The target is the endoribonuclease YoeB from Cyanobacteriota.

Target sequence: MPKGKKRKNKKQPPSSESNQPSSYSLAPVFHEQFKEDLRWWAANNQKIYDKVFDLIEDILDGDPFTGKGHPEPLKYMNYSGVWSRRIDQEHRIVYRVHNQKIHFLQGRYHY

Starting binder sequence: SEEEKIEEAIKESKKDIKELKKLSDEVKDKIDEDELEKFERKLEEAEEILKNIKRDDPDAADELENLIFLMFLIINRLKKRAQ

A model of the two together, with the target as the first chain:
Amino acid sequence: MPKGKKRKNKKQPPSSESNQPSSYSLAPVFHEQFKEDLRWWAANNQKIYDKVFDLIEDILDGDPFTGKGHPEPLKYMNYSGVWSRRIDQEHRIVYRVHNQKIHFLQGRYHY
Amino acid sequence: SEEEKIEEAIKESKKDIKELKKLSDEVKDKIDEDELEKFERKLEEAEEILKNIKRDDPDAADELENLIFLMFLIINRLKKRAQ
Repeated sequence: MPKGKKRKNKKQPPSSESNQPSSYSLAPVFHEQFKEDLRWWAANNQKIYDKVFDLIEDILDGDPFTGKGHPEPLKYMNYSGVWSRRIDQEHRIVYRVHNQKIHFLQGRYHY
Repeated sequence: SEEEKIEEAIKESKKDIKELKKLSDEVKDKIDEDELEKFERKLEEAEEILKNIKRDDPDAADELENLIFLMFLIINRLKKRAQ
């Protein structure tokens, strides 16, 4: 069950880019799928939209590797630095911290 | 020039985002509908400028596109308060 999930989080790199800055130093990059997901939530479920917005702010204003929504690294992607935050049982935000930017990749489903 | 239009759009969008965030943080009640319409028009203007620069300057297009989406997020949250 979820016990192994906590042990996989111990490999979190503390500063792969020496970039533990104030929340305002990492610029967001919103990828097309993420924008589609957010526009869909805005039109179809305001409660989830508000939750996703709160998570975006937490990621951007705070430490992208800790905080709300059970931050968790993803090994499934071919890229390093990919993380998720839980929106609810069915949905996740998937994002990547890379080159001093935060790439928001997906905001619907949990693939 | 085209470059001046692009840089001005980026500068305006950053200024608009600052004002929108300030309104979002300070206003606990409904925001004026006329003020929301003003920012929606500014968002539309920025989107039109983005169409014109996406092929020629990808870095500036990327920056403006991200600013536009951030404006959309804040405006949408303020619209909930207006209802």

All structures and binding outcomes here are in silico predictions, not measurements.

## Candidate 1: R77M and K80E

Swapping R77M and K80E together, both in the binder's third helix, leaves predicted binding about the same. Arg77 lies against the target's Phe53 and forms salt bridges with Asp54 and Glu57, whereas Met77 rests on Tyr49, Asp50 and Phe53. Glu80 gives up the lysine's salt bridge with target Asp50 but still touches Gln46. Either these charge pairs contribute little, or the methionine's packing offsets their loss. The starting design remains the parent sequence.

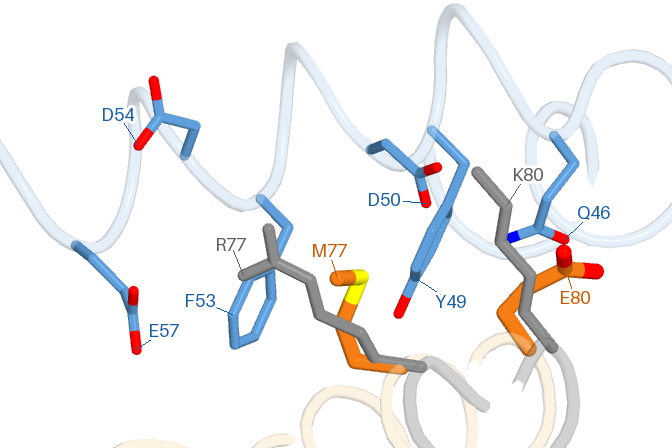
R77M and K80E near target Asp50, Phe53, Asp54 and Glu57, with old side chains in gray, new ones in orange and target residues in blue. Only one of the repeated predictions is pictured each time, with dashes for its possible hydrogen bonds; the text follows the consensus of the predictions, so the two can differ.

## Candidate 2: F69L and R77V

The pair F69L and R77V is predicted to impair binding. In the parent, Phe69 on the third helix sits among the target's Phe30, Phe34, Lys35 and Leu38. The candidate docks differently, with Leu69 against target Met77, Tyr79, Val82 and Leu105, and Val77 against target Tyr109. The smaller side chains may no longer hold the original site, though neither swap can be blamed individually.

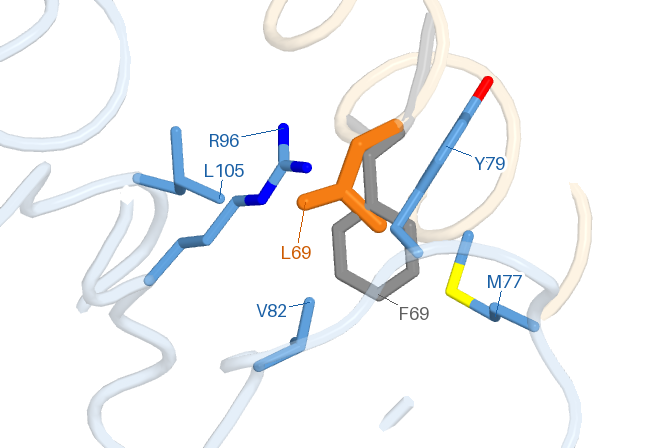
F69L near target Met77, Tyr79, Val82 and Leu105, with the old binder laid onto the new pose.

## Candidate 3: L73S

L73S makes a far poorer predicted binder. Leu73, one helical turn beyond Phe69, fits against the target's Phe30, Leu38, Tyr49 and Phe53, and its backbone hydrogen-bonds to Tyr49. With serine, no reliable bound arrangement emerges. A small polar side chain probably leaves this hydrophobic patch unfilled.

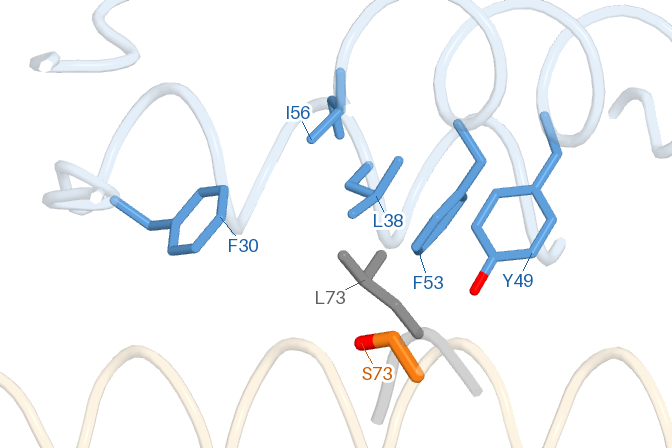
L73S beside target Phe30, Leu38, Tyr49 and Phe53.

## Candidate 4: F72L

F72L is predicted to impair binding. The binder's Phe72 only grazes target Ala42 and Tyr49, and Leu72 makes no consistent contact. Nearby, binder Phe69 loses touch with target Phe34, so the ring at 72 may help by supporting its neighbors.

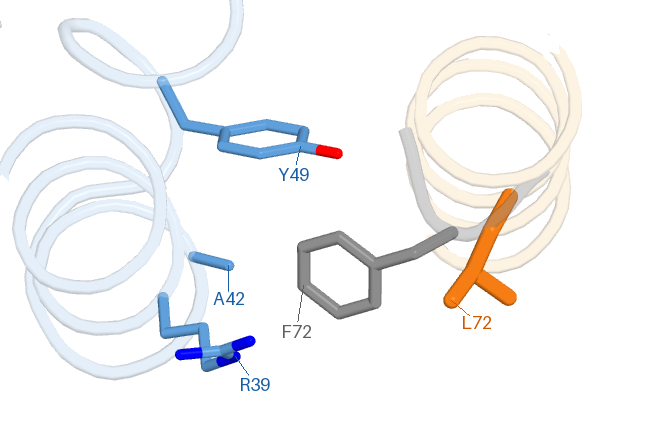
F72L beside target Arg39, Ala42 and Tyr49.

## Candidate 5: N66H

With N66H, the candidate is a poorer predicted binder. Asn66, earlier in the third helix, lies against Val29 on a target strand and hydrogen-bonds to the backbone of Phe30. His66 keeps that bond and extends its packing to Pro28 and Phe30, so lost contacts do not explain the result. The bulkier ring may simply sit less comfortably against the strand.

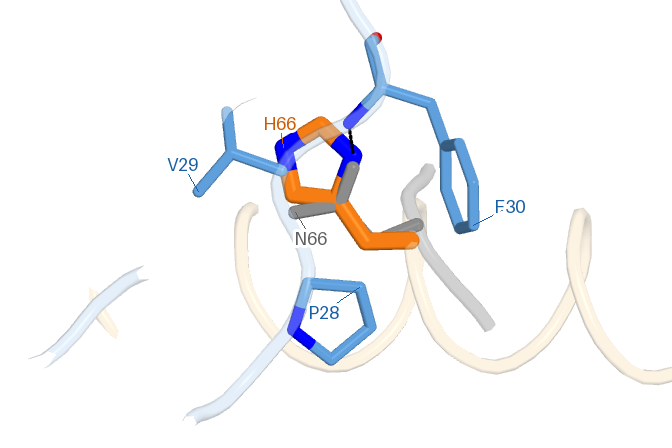
N66H beside target Pro28, Val29 and Phe30.

## Candidate 6: F69Y

F69Y is predicted to improve binding. Tyr69 retains the phenylalanine's packing on target Phe30, Lys35 and Leu38, though not on Phe34. Elsewhere, binder Lys21 reaches target Asp61 and Asn66 reaches Pro28, while Asn76 leaves target Tyr49. Binder Glu65 also no longer sits close to target Glu32, a like charge.

The added hydroxyl shows no hydrogen bond of its own. The gain may come from a small resettling that eases charge repulsion while keeping an aromatic ring on the hydrophobic patch. F69Y enters the parent sequence.

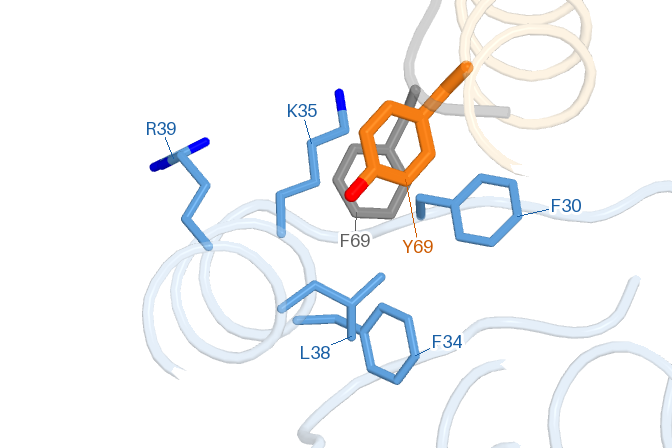
F69Y beside target Phe30, Phe34, Lys35 and Leu38.

## Candidate 7: N66L

N66L is predicted to impair binding severely. The parent's Asn66 nestles against target Pro28, Val29 and Phe30 and hydrogen-bonds to the Phe30 backbone. With leucine, the binder has no dependable placement. Leucine is similar in size but lacks a polar group, which suggests that the strand's backbone needs a hydrogen-bonding partner.

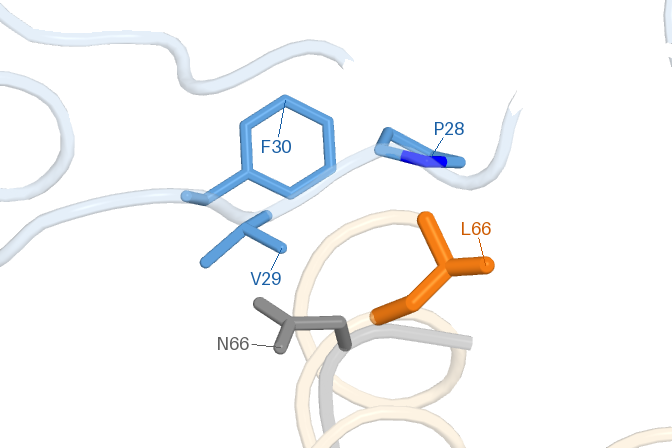
N66L beside target Pro28, Val29 and Phe30.

## Candidate 8: K80Y

Predicted binding is essentially unchanged by K80Y. Near the end of the third helix, the lysine's salt bridge with target Asp50 gives way to tyrosine packing on Gln46, and binder Lys21 loses its contact with target Asp61. The salt bridge seems replaceable, but the swap offers no gain and is not kept.

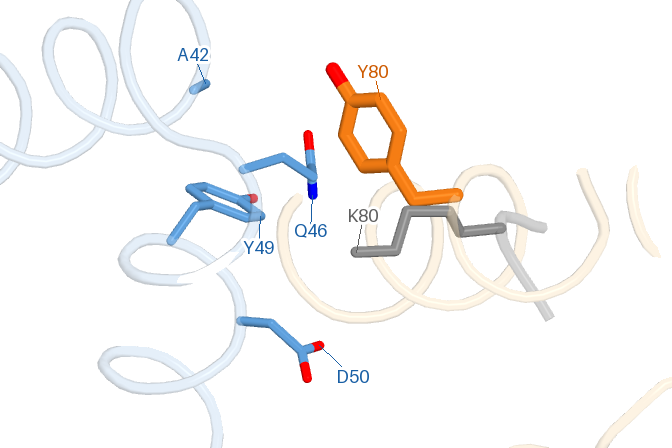
K80Y beside target Gln46, Tyr49 and Asp50.

## Candidate 9: L73D

L73D yields a much poorer predicted binder. Leu73 covers target Phe30, Leu38 and Phe53 in the parent, while the aspartate version settles on no convincing pose. Burying a carboxylate among these nonpolar residues is likely to be costly. As with serine, the patch appears to need a hydrophobic partner.

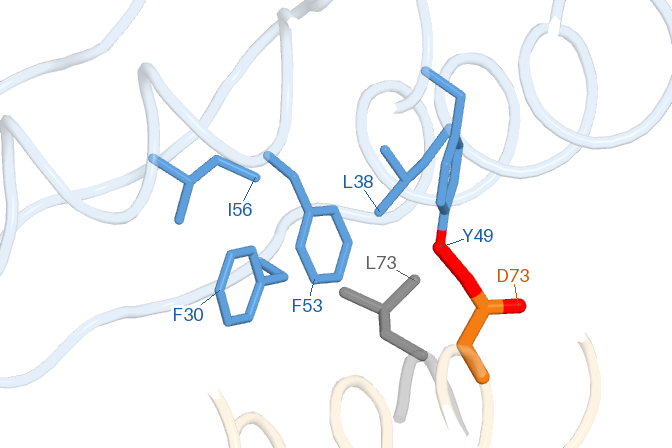
L73D beside target Phe30, Leu38 and Phe53.

## Candidate 10: L70M

L70M is predicted to impair binding. Leu70, next to Tyr69 in the binder, rests on target Phe30 and Leu60. Met70 keeps these contacts and reaches Ile56, but the binder shifts and its Lys21 comes away from target Asp61. The contacts give no clear cause, although fixing a flexible methionine in place may cost more than its extra reach returns.

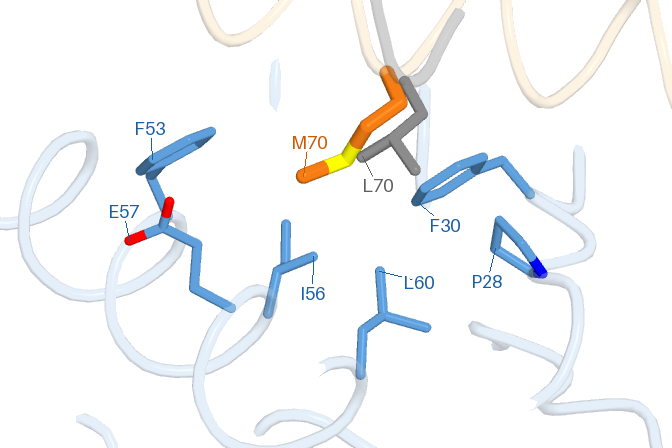
L70M beside target Phe30, Ile56 and Leu60.

## Candidate 11: L73I

The swap L73I gives a poorer predicted binder. Ile73 still meets target Leu38 and Phe53, and its backbone hydrogen-bonds to Tyr49, but it misses the leucine's contact with Phe30. Isoleucine branches closer to the backbone, which may keep it from spanning the patch. The predicted penalty is milder than for serine or aspartate, suggesting that hydrophobicity matters most here and shape refines the fit.

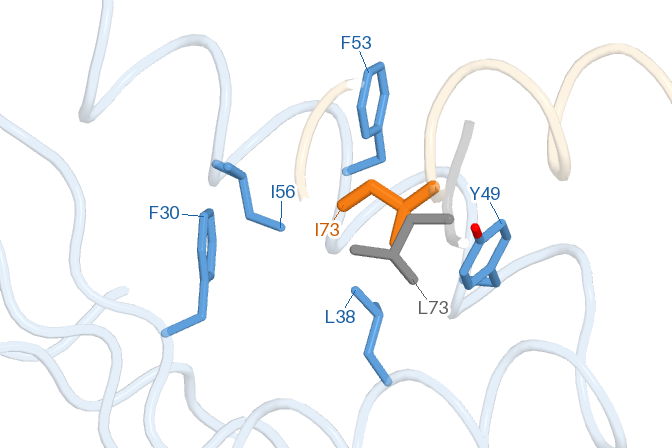
L73I beside target Phe30, Leu38, Tyr49 and Phe53.

## Candidate 12: N66Q

N66Q is predicted to impair binding. Gln66 preserves the hydrogen bond to the target's Phe30 backbone and the packing on Pro28 and Val29, but no longer packs against Phe30 itself. Like histidine, it supplies the bond from a larger side chain, so the site seems to favor asparagine's short reach.

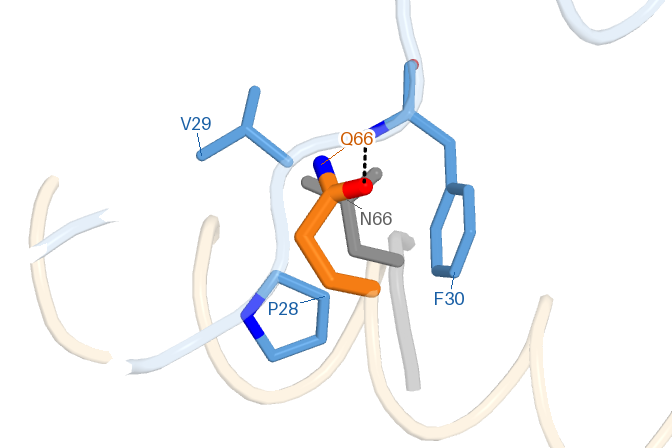
N66Q beside target Pro28, Val29 and Phe30.

## Candidate 13: N66V

N66V produces a far poorer predicted binder. Val66 touches target Pro28, Val29 and Phe30 as asparagine does, but its side chain cannot make the backbone hydrogen bond. The pose shifts, separating binder Leu70 from target Phe30 and binder Lys21 from target Asp61.

New links from binder Asp59, Tyr69 and the Leu73 backbone to target Lys101, Arg39 and Tyr49, respectively, do not compensate. At position 66, the nonpolar replacements fare much worse than the polar ones, which points to the hydrogen bond as an anchor.

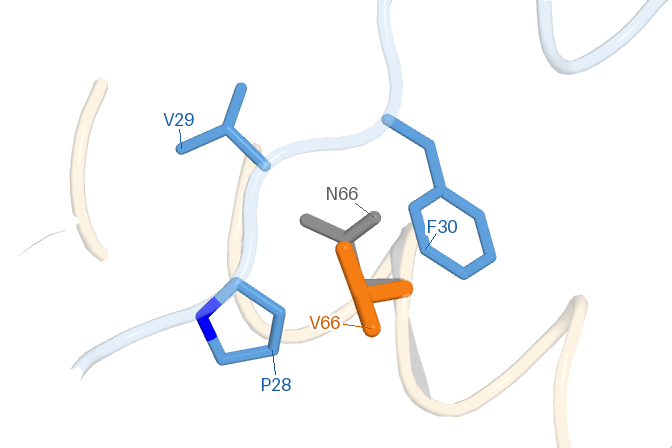
N66V near target Pro28, Val29 and Phe30, with the old binder laid onto the new pose.

## Candidate 14: L70F

L70F makes little difference to predicted binding. Phe70 keeps the leucine's contacts with target Phe30 and Leu60 and adds Phe53 and Ile56, with a shift in pose. The site can evidently take a ring, but as with methionine, touching more of the target brings no advantage. Leucine stays in the parent sequence.

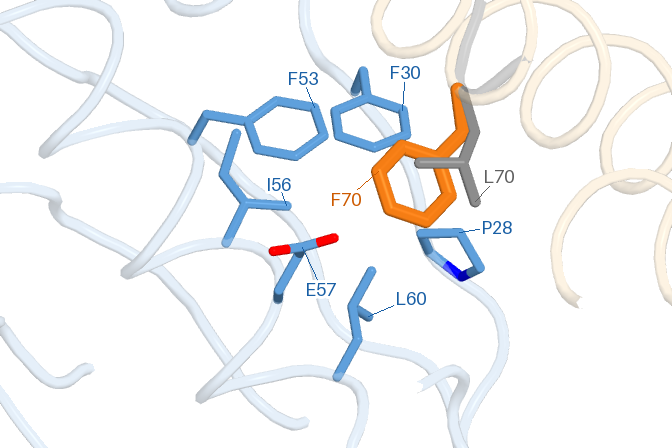
L70F beside target Phe30, Phe53, Ile56 and Leu60.

## Candidate 15: R77Q

R77Q gives a better predicted binder. Arg77 lies on target Phe53 and forms a salt bridge with Asp54. Gln77 stays on Phe53 and hydrogen-bonds to Asp50 instead. A shorter, neutral amide may suit the border between hydrophobic and acidic surface, offering a polar bond without the cost of partly burying a charge. R77Q joins F69Y in the parent sequence.

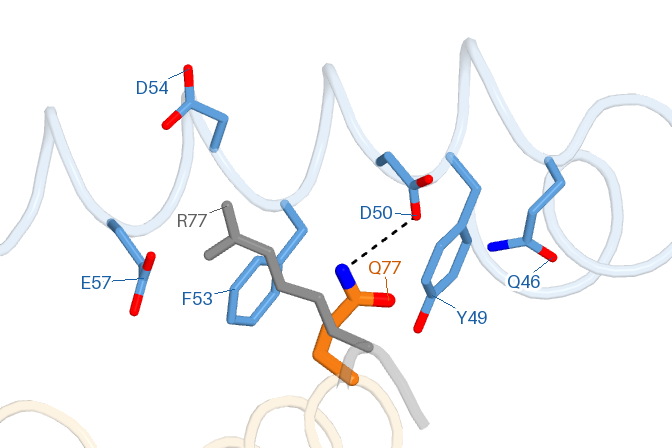
R77Q beside target Asp50, Phe53 and Asp54.

## Candidate 16: K18Y and D59E

Together, K18Y and D59E are predicted to improve binding. Lys18, in the binder's first helix, only brushes target Ser23, and Tyr18 has no lasting contact. In the third helix, Asp59 has no regular partner, whereas the longer Glu59 forms a salt bridge with Lys101 on a target strand.

The pose shifts, and binder Lys21 loses a salt bridge with target Asp61. The link to Lys101 is a plausible source of the gain, but neither swap is tested alone. Both pass into the parent sequence.

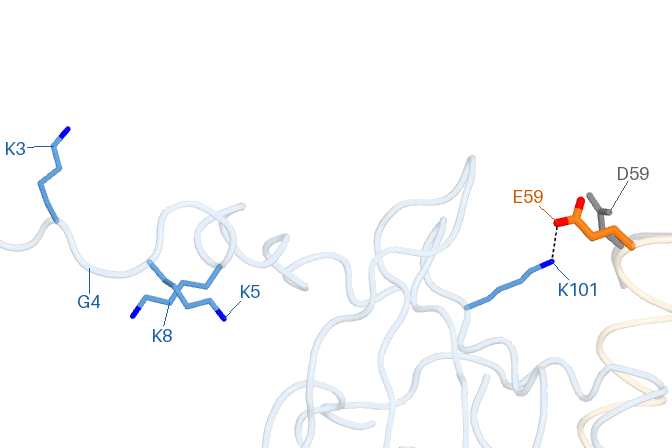
D59E with target Lys101, Lys3, Gly4, Lys5 and Lys8.

## Candidate 17: I74D

I74D is predicted to impair binding greatly. The binder's Ile74, beside Leu73, leans on target Phe53, and with aspartate the complex has no trustworthy pose. The swap removes hydrophobic cover from the ring and brings a negative charge toward an acidic stretch of the target, and either could account for the loss.

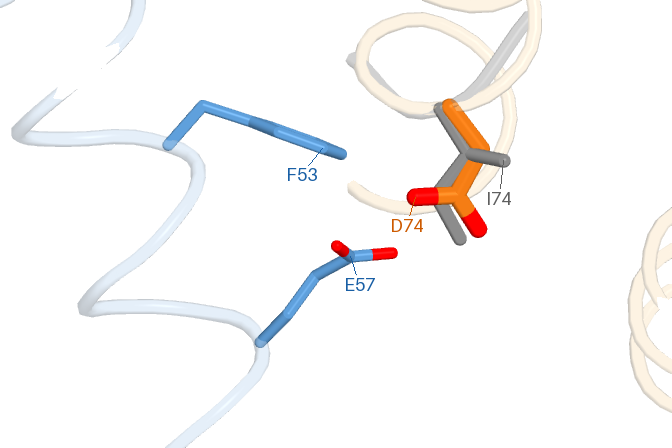
I74D near target Phe53 and Glu57, with the variant laid onto the earlier design's pose.

## Candidate 18: K80R

K80R leaves predicted binding about level. Although it keeps the positive charge, Arg80 rests on target Gln46 in place of the lysine's salt bridge with Asp50. This agrees with the earlier swaps at position 80 in suggesting a tolerant edge of the interface. The parent sequence keeps lysine.

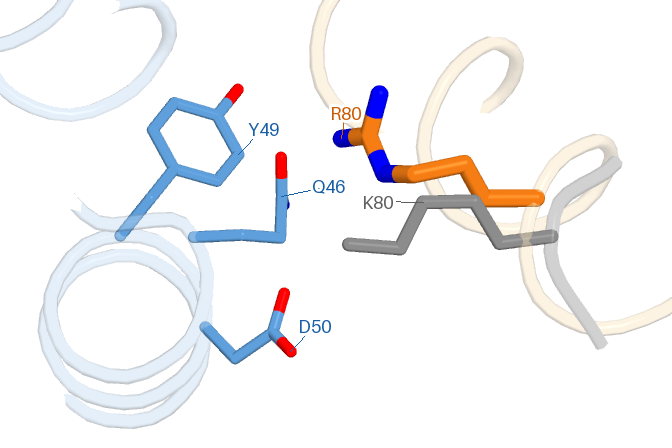
K80R beside target Gln46, Tyr49 and Asp50.

## The resulting design

The best design carries K18Y, D59E, F69Y and R77Q. It is a far better predicted binder than the starting design, and its interface is modelled with confidence.

Final binder sequence: SEEEKIEEAIKESKKDIYELKKLSDEVKDKIDEDELEKFERKLEEAEEILKNIKRDDPEAADELENLIYLMFLIINQLKKRAQ

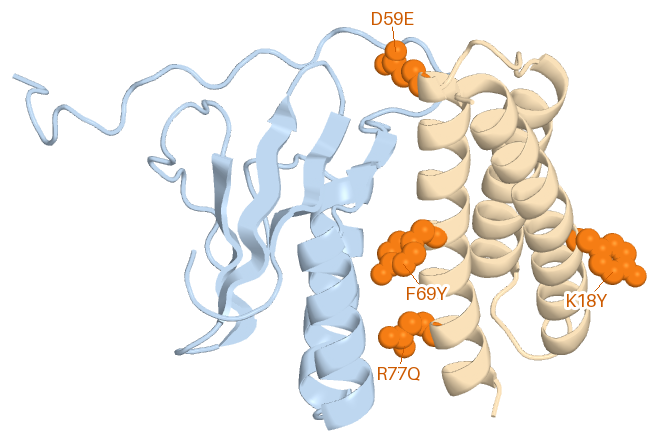
The whole final complex, with the target in pale blue, the binder in pale orange and side chains that differ from the start as orange spheres.

## What this target wants

The predictions favor a helix that lays hydrophobic side chains across the target's Phe30, Leu38, Phe53 and Leu60. On the binder, that means tyrosine at 69, leucine at 73, isoleucine at 74, and leucine or phenylalanine at 70. Phenylalanine is preferred over leucine at 72, despite its marginal contact.

Around this core, they favor well-placed polar groups: asparagine at 66 for the target's Phe30 backbone, and glutamine at 77 to cover Phe53 while bonding to Asp50. Glutamate at 59 pairs with target Lys101, though its predicted benefit is seen only alongside Tyr18. Position 80 tolerates varied side chains.

The swaps most disfavored are nonpolar residues at 66, serine or aspartate at 73, and aspartate at 74. Histidine or glutamine at 66, methionine at 70, isoleucine at 73, and Leu69 combined with Val77 carry smaller but clear predicted penalties. Extra contacts alone are a poor guide, and the predictions favor side chains whose length, shape and polarity match the surface beneath them.